# Nanobody variants against a bacterial DUF1825 domain-containing protein

Target, a DUF1825 domain-containing protein: MAFFESEIVQEEARSLFSDYQNLMKLGGDYGKFDREGKKMFIGKMESLMERYKVFMKRFELSEDFQAKMTVEQLKTQLGQFGMTPDQMFEQMNLTLDRMKSQLDDS

Starting nanobody, numbered sequentially along the chain: QWQLVESGGGLVQAGGSLRLSCTASGFTVSEYPMGWYRQTAGNEREWVAFIPIGGKLNYADSVKGRFTISRDNAKNTVYLQMNSLKPEDTAVYYCAAIDPLNFFSIHWGQGTPVTVSS

Predicted structure:
Amino acid sequence: MAFFESEIVQEEARSLFSDYQNLMKLGGDYGKFDREGKKMFIGKMESLMERYKVFMKRFELSEDFQAKMTVEQLKTQLGQFGMTPDQMFEQMNLTLDRMKSQLDDS
Amino acid sequence: QWQLVESGGGLVQAGGSLRLSCTASGFTVSEYPMGWYRQTAGNEREWVAFIPIGGKLNYADSVKGRFTISRDNAKNTVYLQMNSLKPEDTAVYYCAAIDPLNFFSIHWGQGTPVTVSS
Repeated sequence: MAFFESEIVQEEARSLFSDYQNLMKLGGDYGKFDREGKKMFIGKMESLMERYKVFMKRFELSEDFQAKMTVEQLKTQLGQFGMTPDQMFEQMNLTLDRMKSQLDDS
Repeated sequence: QWQLVESGGGLVQAGGSLRLSCTASGFTVSEYPMGWYRQTAGNEREWVAFIPIGGKLNYADSVKGRFTISRDNAKNTVYLQMNSLKPEDTAVYYCAAIDPLNFFSIHWGQGTPVTVSS
């Protein structure tokens, strides 16, 4: 069971990292998107954020040492910006909500 | 497009106070997490204080109880009130705006130097 979960978690981590990089590239062009394109981008960011939340929780609760180390490395990196992972997700949520509100006002 | 302009730095004696200001243009300070950083010669920039869009303010341990970060939305300005200054607080202080959808992206101000004499 631990071997299987570790392999599944590793595949999800690679997928999340790839999706994050792709959305970062697309985000540079957000201002150029039409209304439907902006709506689609916001939806993809919301989905990614939810997947990251689940991913972080699974690794934090895991007894796997490598998963625990991965979570601690992220916490250390965010600490250089004065943030915890929970604060990061809260700030992302507030930003996405603002973007949705601005889109609905059109 | 985004601009951050710091002011209020200068020379002050140990135990003294300074208030730094960071006025933003091109964006609204209440819509982004904001922070103060400082840098001494030959060292990396170090985080000092964080004011989120909403929620709890955070401070580096070295400044807790002495520094206060705040925001004036009407002036689109973030402040750092620095009290009980020590020579160790001597640095160039930078205002920063953080992009939550790209948590590694920081938009920096030009910096304002602070010198605390013993």

All structures and outcomes came from comparing computed models of the interface, and none was measured.

## Round 1: G54L and F103N

In the nanobody's CDR2, the Gly54 backbone hydrogen-bonded to target Gln91, while Phe103 in CDR3 lay against target Tyr20. Carrying both swaps, the binder was predicted to attach more firmly, and it became the current lead.

Asn103 stayed against target Tyr20 and added a hydrogen bond to it. Leu54 lost the backbone bond and only grazed target Glu90, Gln91 and Leu94. This round alone could not divide the credit.

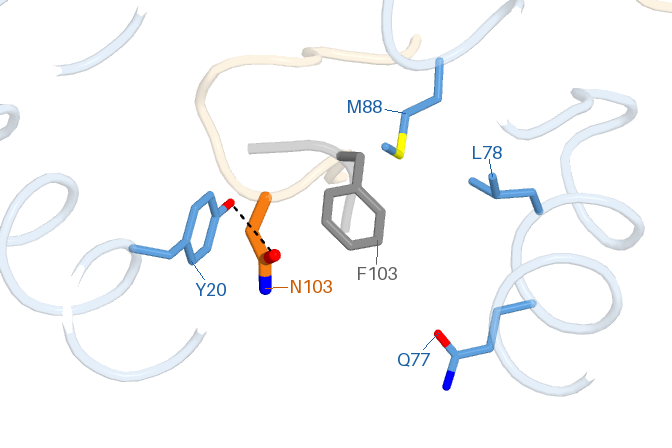
F103N with target Tyr20, Gln77, Leu78 and Met88, showing the old side chain in gray, the new one in orange and target residues in blue. The close-ups each come from a single predicted structure, whose polar contacts are dashed; only those that persist from model to model count as bonds in the text.

## Round 2: N103F

This swap restored phenylalanine where Asn103 had hydrogen-bonded to target Tyr20. It yielded a binder expected to grip less firmly than the current lead, so Asn103 stayed.

Phe103 still touched target Tyr20 but could bond to it only through the backbone. With Leu54 unchanged, this isolated position 103 and suggested that the tyrosine preferred a polar side chain as its partner.

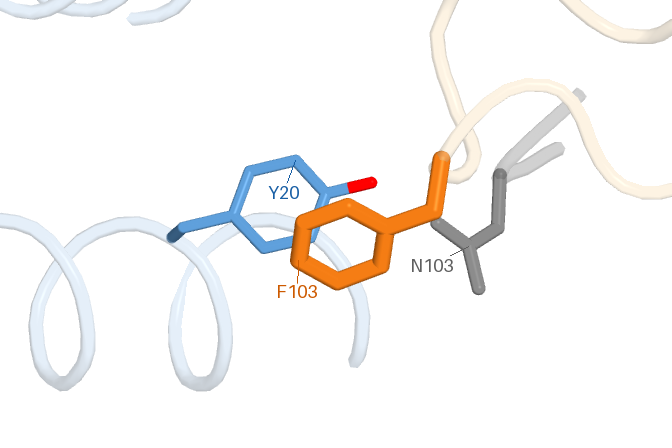
N103F beside target Tyr20.

## Round 3: E31R and I53V

Glu31 in CDR1 formed a salt bridge with target Arg98. Ile53 in CDR2 rested on target Gln91 and Leu94, its backbone bonded to that glutamine. The double variant was a far weaker predicted hit than the current lead and was dropped.

No reliable pose emerged. Arginine put a positive charge opposite another, and valine shortened a packing side chain, so either could have contributed.

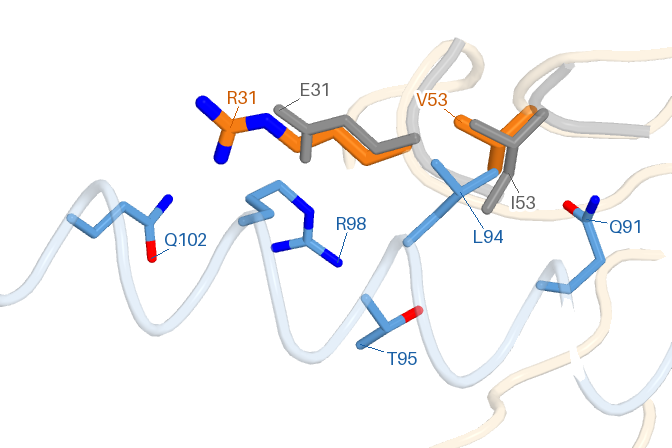
I53V and E31R with target Gln91, Leu94, Thr95, Arg98 and Gln102.

## Round 4: N58S

Asn58 in CDR2 hydrogen-bonded to target Gln87 and to the backbone of target Gly82. As I read the prediction, N58S was a loss for binding, and Asn58 remained.

Ser58 held on to target Gly82 but not Gln87, which also lost its bond to the binder's Lys56 backbone. Serine's short hydroxyl side chain probably could not span both partners as the amide had.

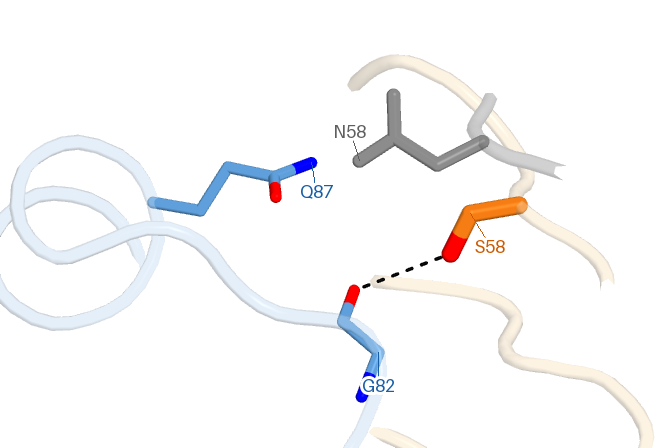
N58S with target Gly82 and Gln87.

## Round 5: I53Q and N103P

Ile53 sat against target Gln91 and Leu94, and Asn103 bonded to target Tyr20. The computed effect of the pair was that binding got neither stronger nor weaker, so the current lead stood.

Gln53 kept the packing and added hydrogen bonds to target Gln91, Thr95 and Arg98. Pro103 lay against target Met88, while binder Asn102 took over the bond to target Tyr20. Binder Phe104 came away from target Met83 and Met88. Polar gains may have offset lost hydrophobic packing.

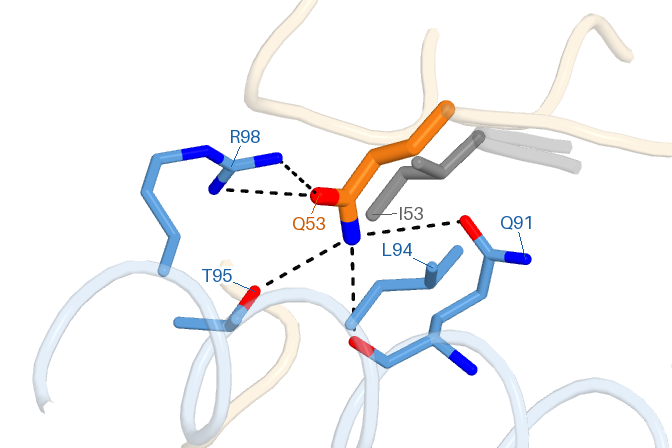
I53Q with target Gln91, Leu94, Thr95 and Arg98.

## Round 6: E31Y and L101Y

Glu31 paired with target Arg98, and Leu101 in CDR3 nestled among target Met92, Thr95, Leu96 and Met99. Applied together, the swaps yielded a far looser binder in the prediction, and neither was kept.

The variant could not be placed with confidence. A missing negative charge or a ring too bulky for the leucine's site could explain the drop.

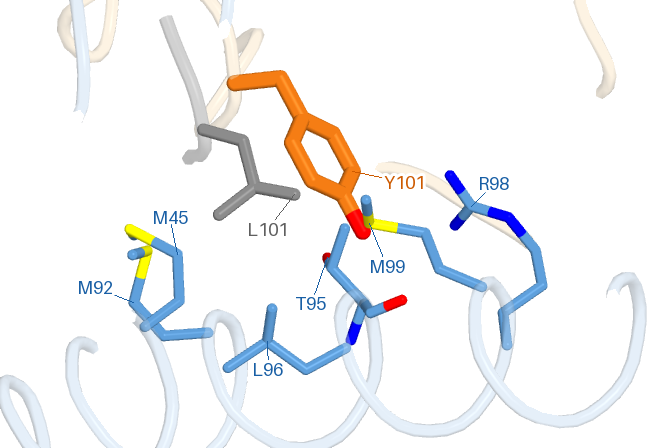
L101Y laid onto the earlier design's pose, with target Met45, Met92, Thr95, Leu96, Arg98 and Met99.

## Round 7: P33R

Pro33 in CDR1 rested against target Gln91. Carrying P33R, the binder was predicted to attach far less firmly, so proline stayed.

There was no trustworthy pose to inspect. My guess was that a long, charged side chain fitted poorly where a compact ring had been, or that the loop needed proline's rigidity.

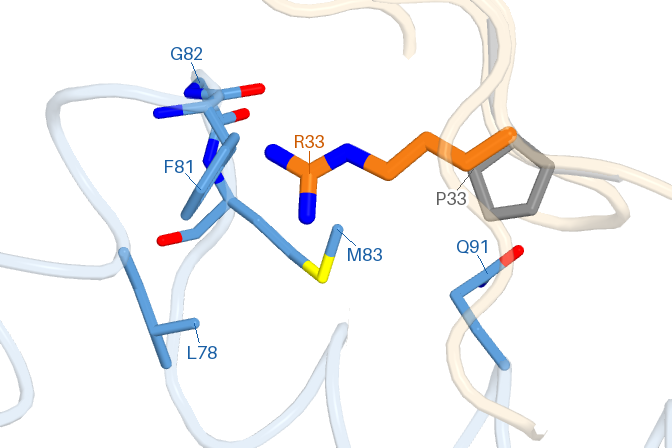
P33R laid onto the earlier design's pose, with target Leu78, Phe81, Gly82, Met83 and Gln91.

## Round 8: L54N and N58T

Leu54 only brushed target Glu90, Gln91 and Leu94, while Asn58 linked target Gly82 and Gln87. The swaps yielded a binder modelled to grip less firmly than the current lead, and both were discarded.

Asn54 touched target Leu94 and bonded through its backbone to target Gln91. Thr58, like serine earlier, kept the bond to target Gly82 but lost Gln87. That made position 58 my suspect, though it was not isolated here.

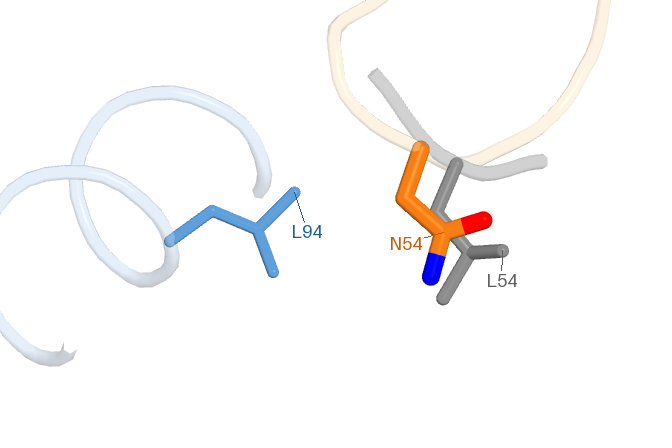
L54N beside target Leu94.

## Round 9: F104V

Phe104 in CDR3 lay across target Met83, Met88 and Met92. The binder with F104V was predicted to be a comparable hit to the current lead, which kept Phe104.

Of those methionines, Val104 reached only Met88. However, binder Ile98 picked up target Met83, and binder Tyr37 bonded to the backbone of target Phe81. These contacts may have compensated for the smaller side chain.

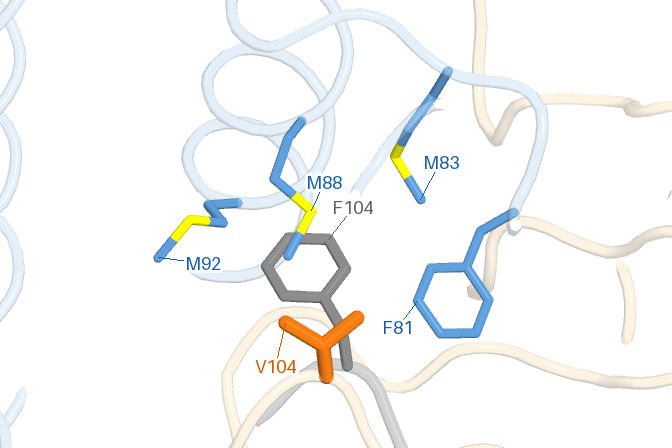
F104V with target Phe81, Met83, Met88 and Met92.

## Round 10: I53L

Ile53 contacted Gln91 and Leu94 on a target helix. The way I saw it, I53L was a large predicted loss for binding, and it was not carried forward.

Without a dependable pose, contacts could not explain this. Leucine differs only in where it branches, so shape may have mattered, although unbranched glutamine had been tolerated alongside N103P.

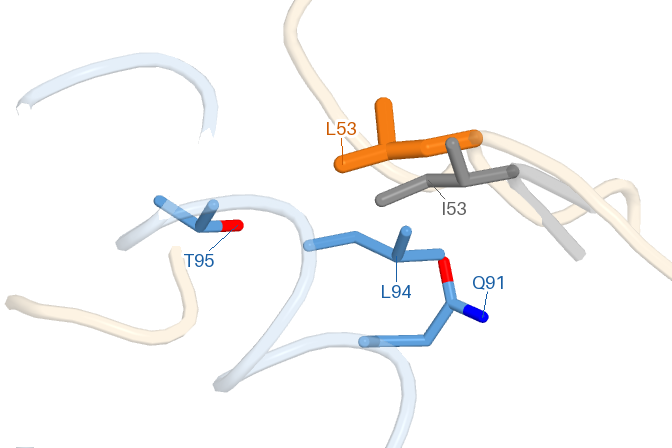
I53L with target Gln91, Leu94 and Thr95.

## Round 11: E31N

Glu31 held target Arg98 through a salt bridge, packing and a backbone hydrogen bond. The expected effect of E31N was that binding got much weaker, so glutamate remained.

The modelled pose was too uncertain to interpret. Asparagine is neutral and shorter, so it plausibly gave up both the charge pairing and the reach to the arginine.

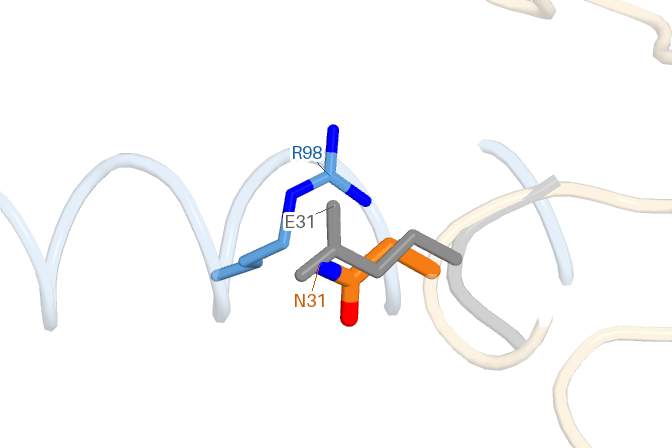
E31N beside target Arg98.

## Round 12: F50Y and N58S

Phe50 in CDR2 covered the target's loop residues Gly82 and Met83, and Asn58 bonded to target Gly82 and Gln87. Applied to the current lead, these swaps yielded a far looser predicted binder and were dropped.

No convincing pose resulted. N58S alone had cost less, which suggested that tyrosine's hydroxyl added a penalty, perhaps by crowding the target loop.

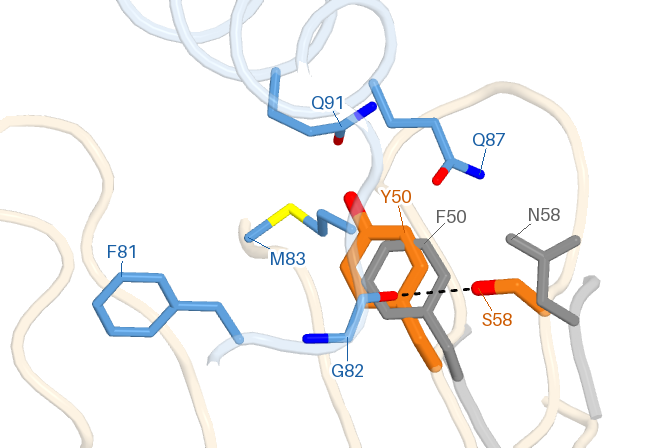
F50Y and N58S with target Phe81, Gly82, Met83, Gln87 and Gln91.

## Round 13: E31K

This swap reversed the charge of Glu31, the salt-bridge partner of target Arg98. Carrying E31K, the binder was expected to attach less firmly, and Glu31 stayed.

Lys31 still lay along target Arg98, but with like charges close together. The loss was smaller than with asparagine, so charge was probably only part of the story. Lysine's long chain may have preserved useful packing.

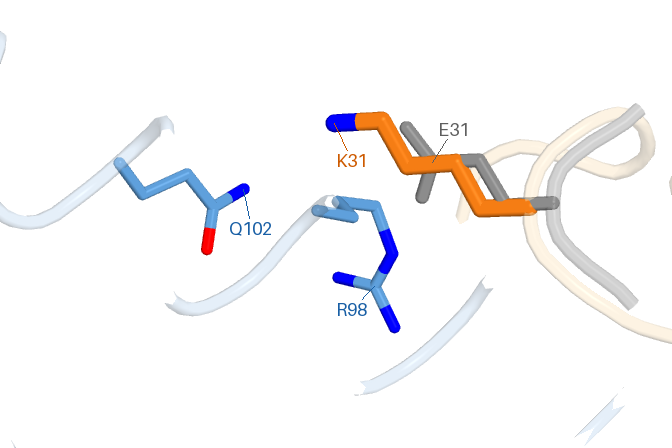
E31K with target Arg98 and Gln102.

## Round 14: P100L

Pro100 in CDR3 touched target Met92. P100L yielded a binder predicted to grip more firmly than the current lead, which it replaced.

Leu100 reached target Gln91 as well as Met92, and the binder's Leu54 backbone bonded to that glutamine. Binder Asn103 and Phe104 each gave up some packing. The larger aliphatic side chain probably filled the space against the helix better, though freeing the backbone from proline could also have helped.

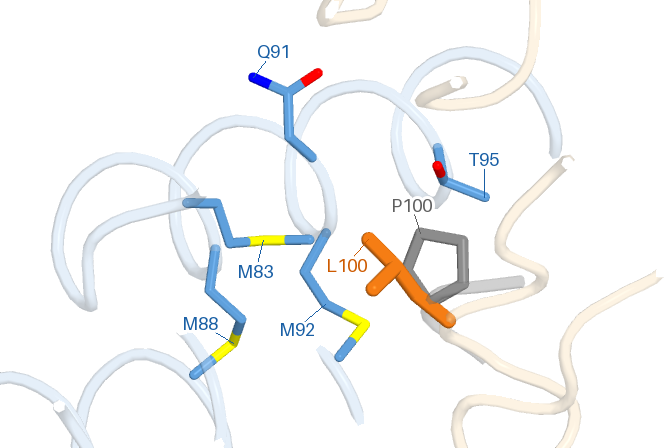
P100L with target Met83, Met88, Gln91, Met92 and Thr95.

## Round 15: L101N

Leu101 occupied the patch formed by target Met92, Thr95, Leu96 and Met99. The binder with L101N was computed to be a far weaker hit than the current lead, so leucine stayed.

Its placement on the target was unreliable. Asparagine is roughly leucine's shape but polar, and burying an amide against this mostly hydrophobic surface was probably costly.

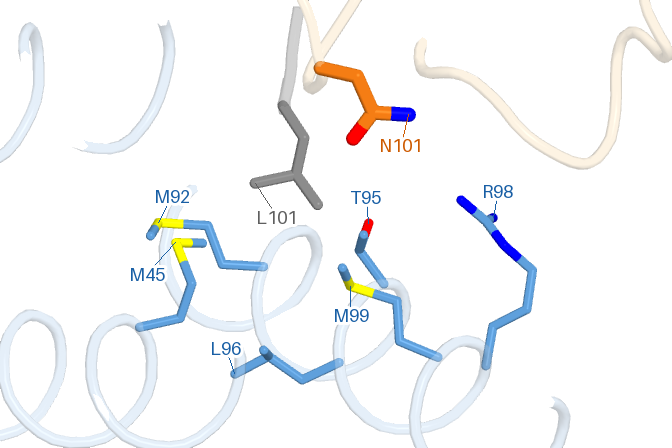
L101N with target Met45, Met92, Thr95, Leu96, Arg98 and Met99.

## Round 16: I106L

Ile106 in CDR3 leaned on target Phe81. To my eye, I106L was a predicted gain for binding, and the variant became the current lead.

Leu106 touched the same ring. In the binder's framework, Trp47 gained a hydrogen bond to the backbone of target Phe81, while Tyr37 lost its bond to the backbone of target Gln80. Altered branching may have improved the fit, but the contacts did not clearly explain the gain.

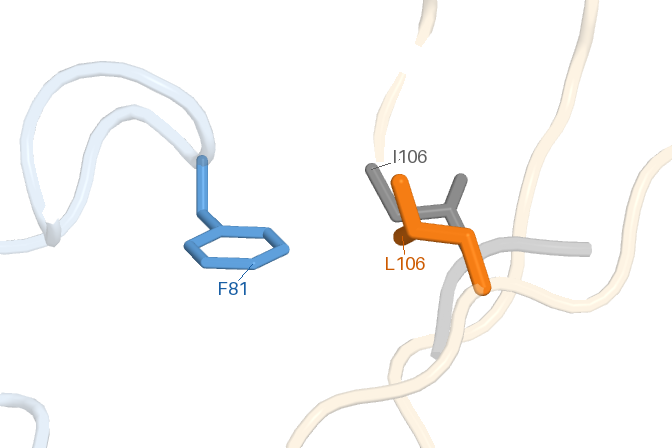
I106L beside target Phe81.

## Round 17: P52L

Pro52 in CDR2 made only glancing contact with target Gln91. The predicted effect of P52L was that binding got much weaker, and proline was retained.

Leu52 pressed against target Gln87 and Gln91, but binder Trp47 lost its packing and hydrogen bond with target Phe81, and binder Phe50 shifted from target Gly82 to Phe81. The extra bulk, or the loss of proline's constraint, seemingly disturbed the neighboring interface.

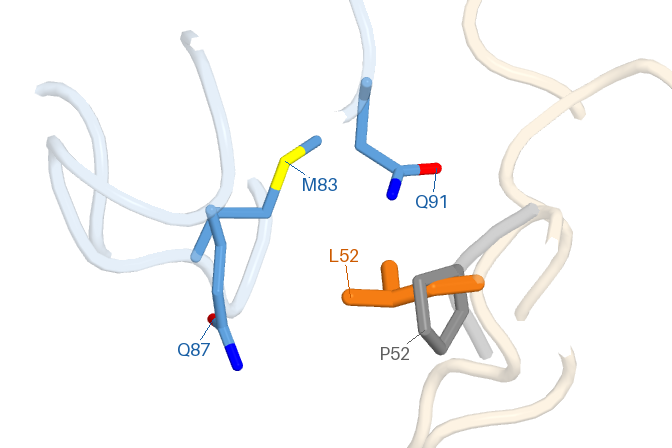
P52L with target Met83, Gln87 and Gln91.

## The best design and what the predictions favored

The best design came from round 16 and carried G54L, P100L, F103N and I106L. It was predicted to bind far better than the start, with a confidently modelled interface.

Final sequence: QWQLVESGGGLVQAGGSLRLSCTASGFTVSEYPMGWYRQTAGNEREWVAFIPILGKLNYADSVKGRFTISRDNAKNTVYLQMNSLKPEDTAVYYCAAIDLLNNFSLHWGQGTPVTVSS

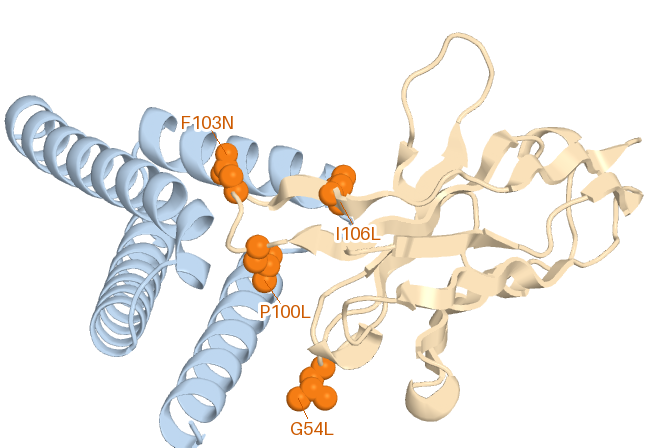
The whole final complex, with the target in pale blue, the binder in pale orange and side chains that differ from the start as orange spheres.

The predictions favored a hydrophobic CDR3 face, with Leu100 against target Gln91 and Met92, Leu101 in the patch from target Met92 to Met99, and Leu106 on target Phe81. Binder position 104 accepted phenylalanine or valine, while Trp47 and Phe50 covered target Phe81 to Met83.

Around that core, they favored well-matched polar partners: Glu31 for target Arg98, Asn58 for target Gly82 and Gln87, and Asn103 for target Tyr20. Binder Leu54 was never tested alone.

On the binder, the predictions argued against replacing Glu31, putting serine or threonine at 58, making 101 polar, or exchanging Pro33 and Pro52 for the bulkier residues tried. Tyrosine at 50 was also suspect. Even isomers were not interchangeable, since the predictions preferred isoleucine over leucine at 53 and the reverse at 106.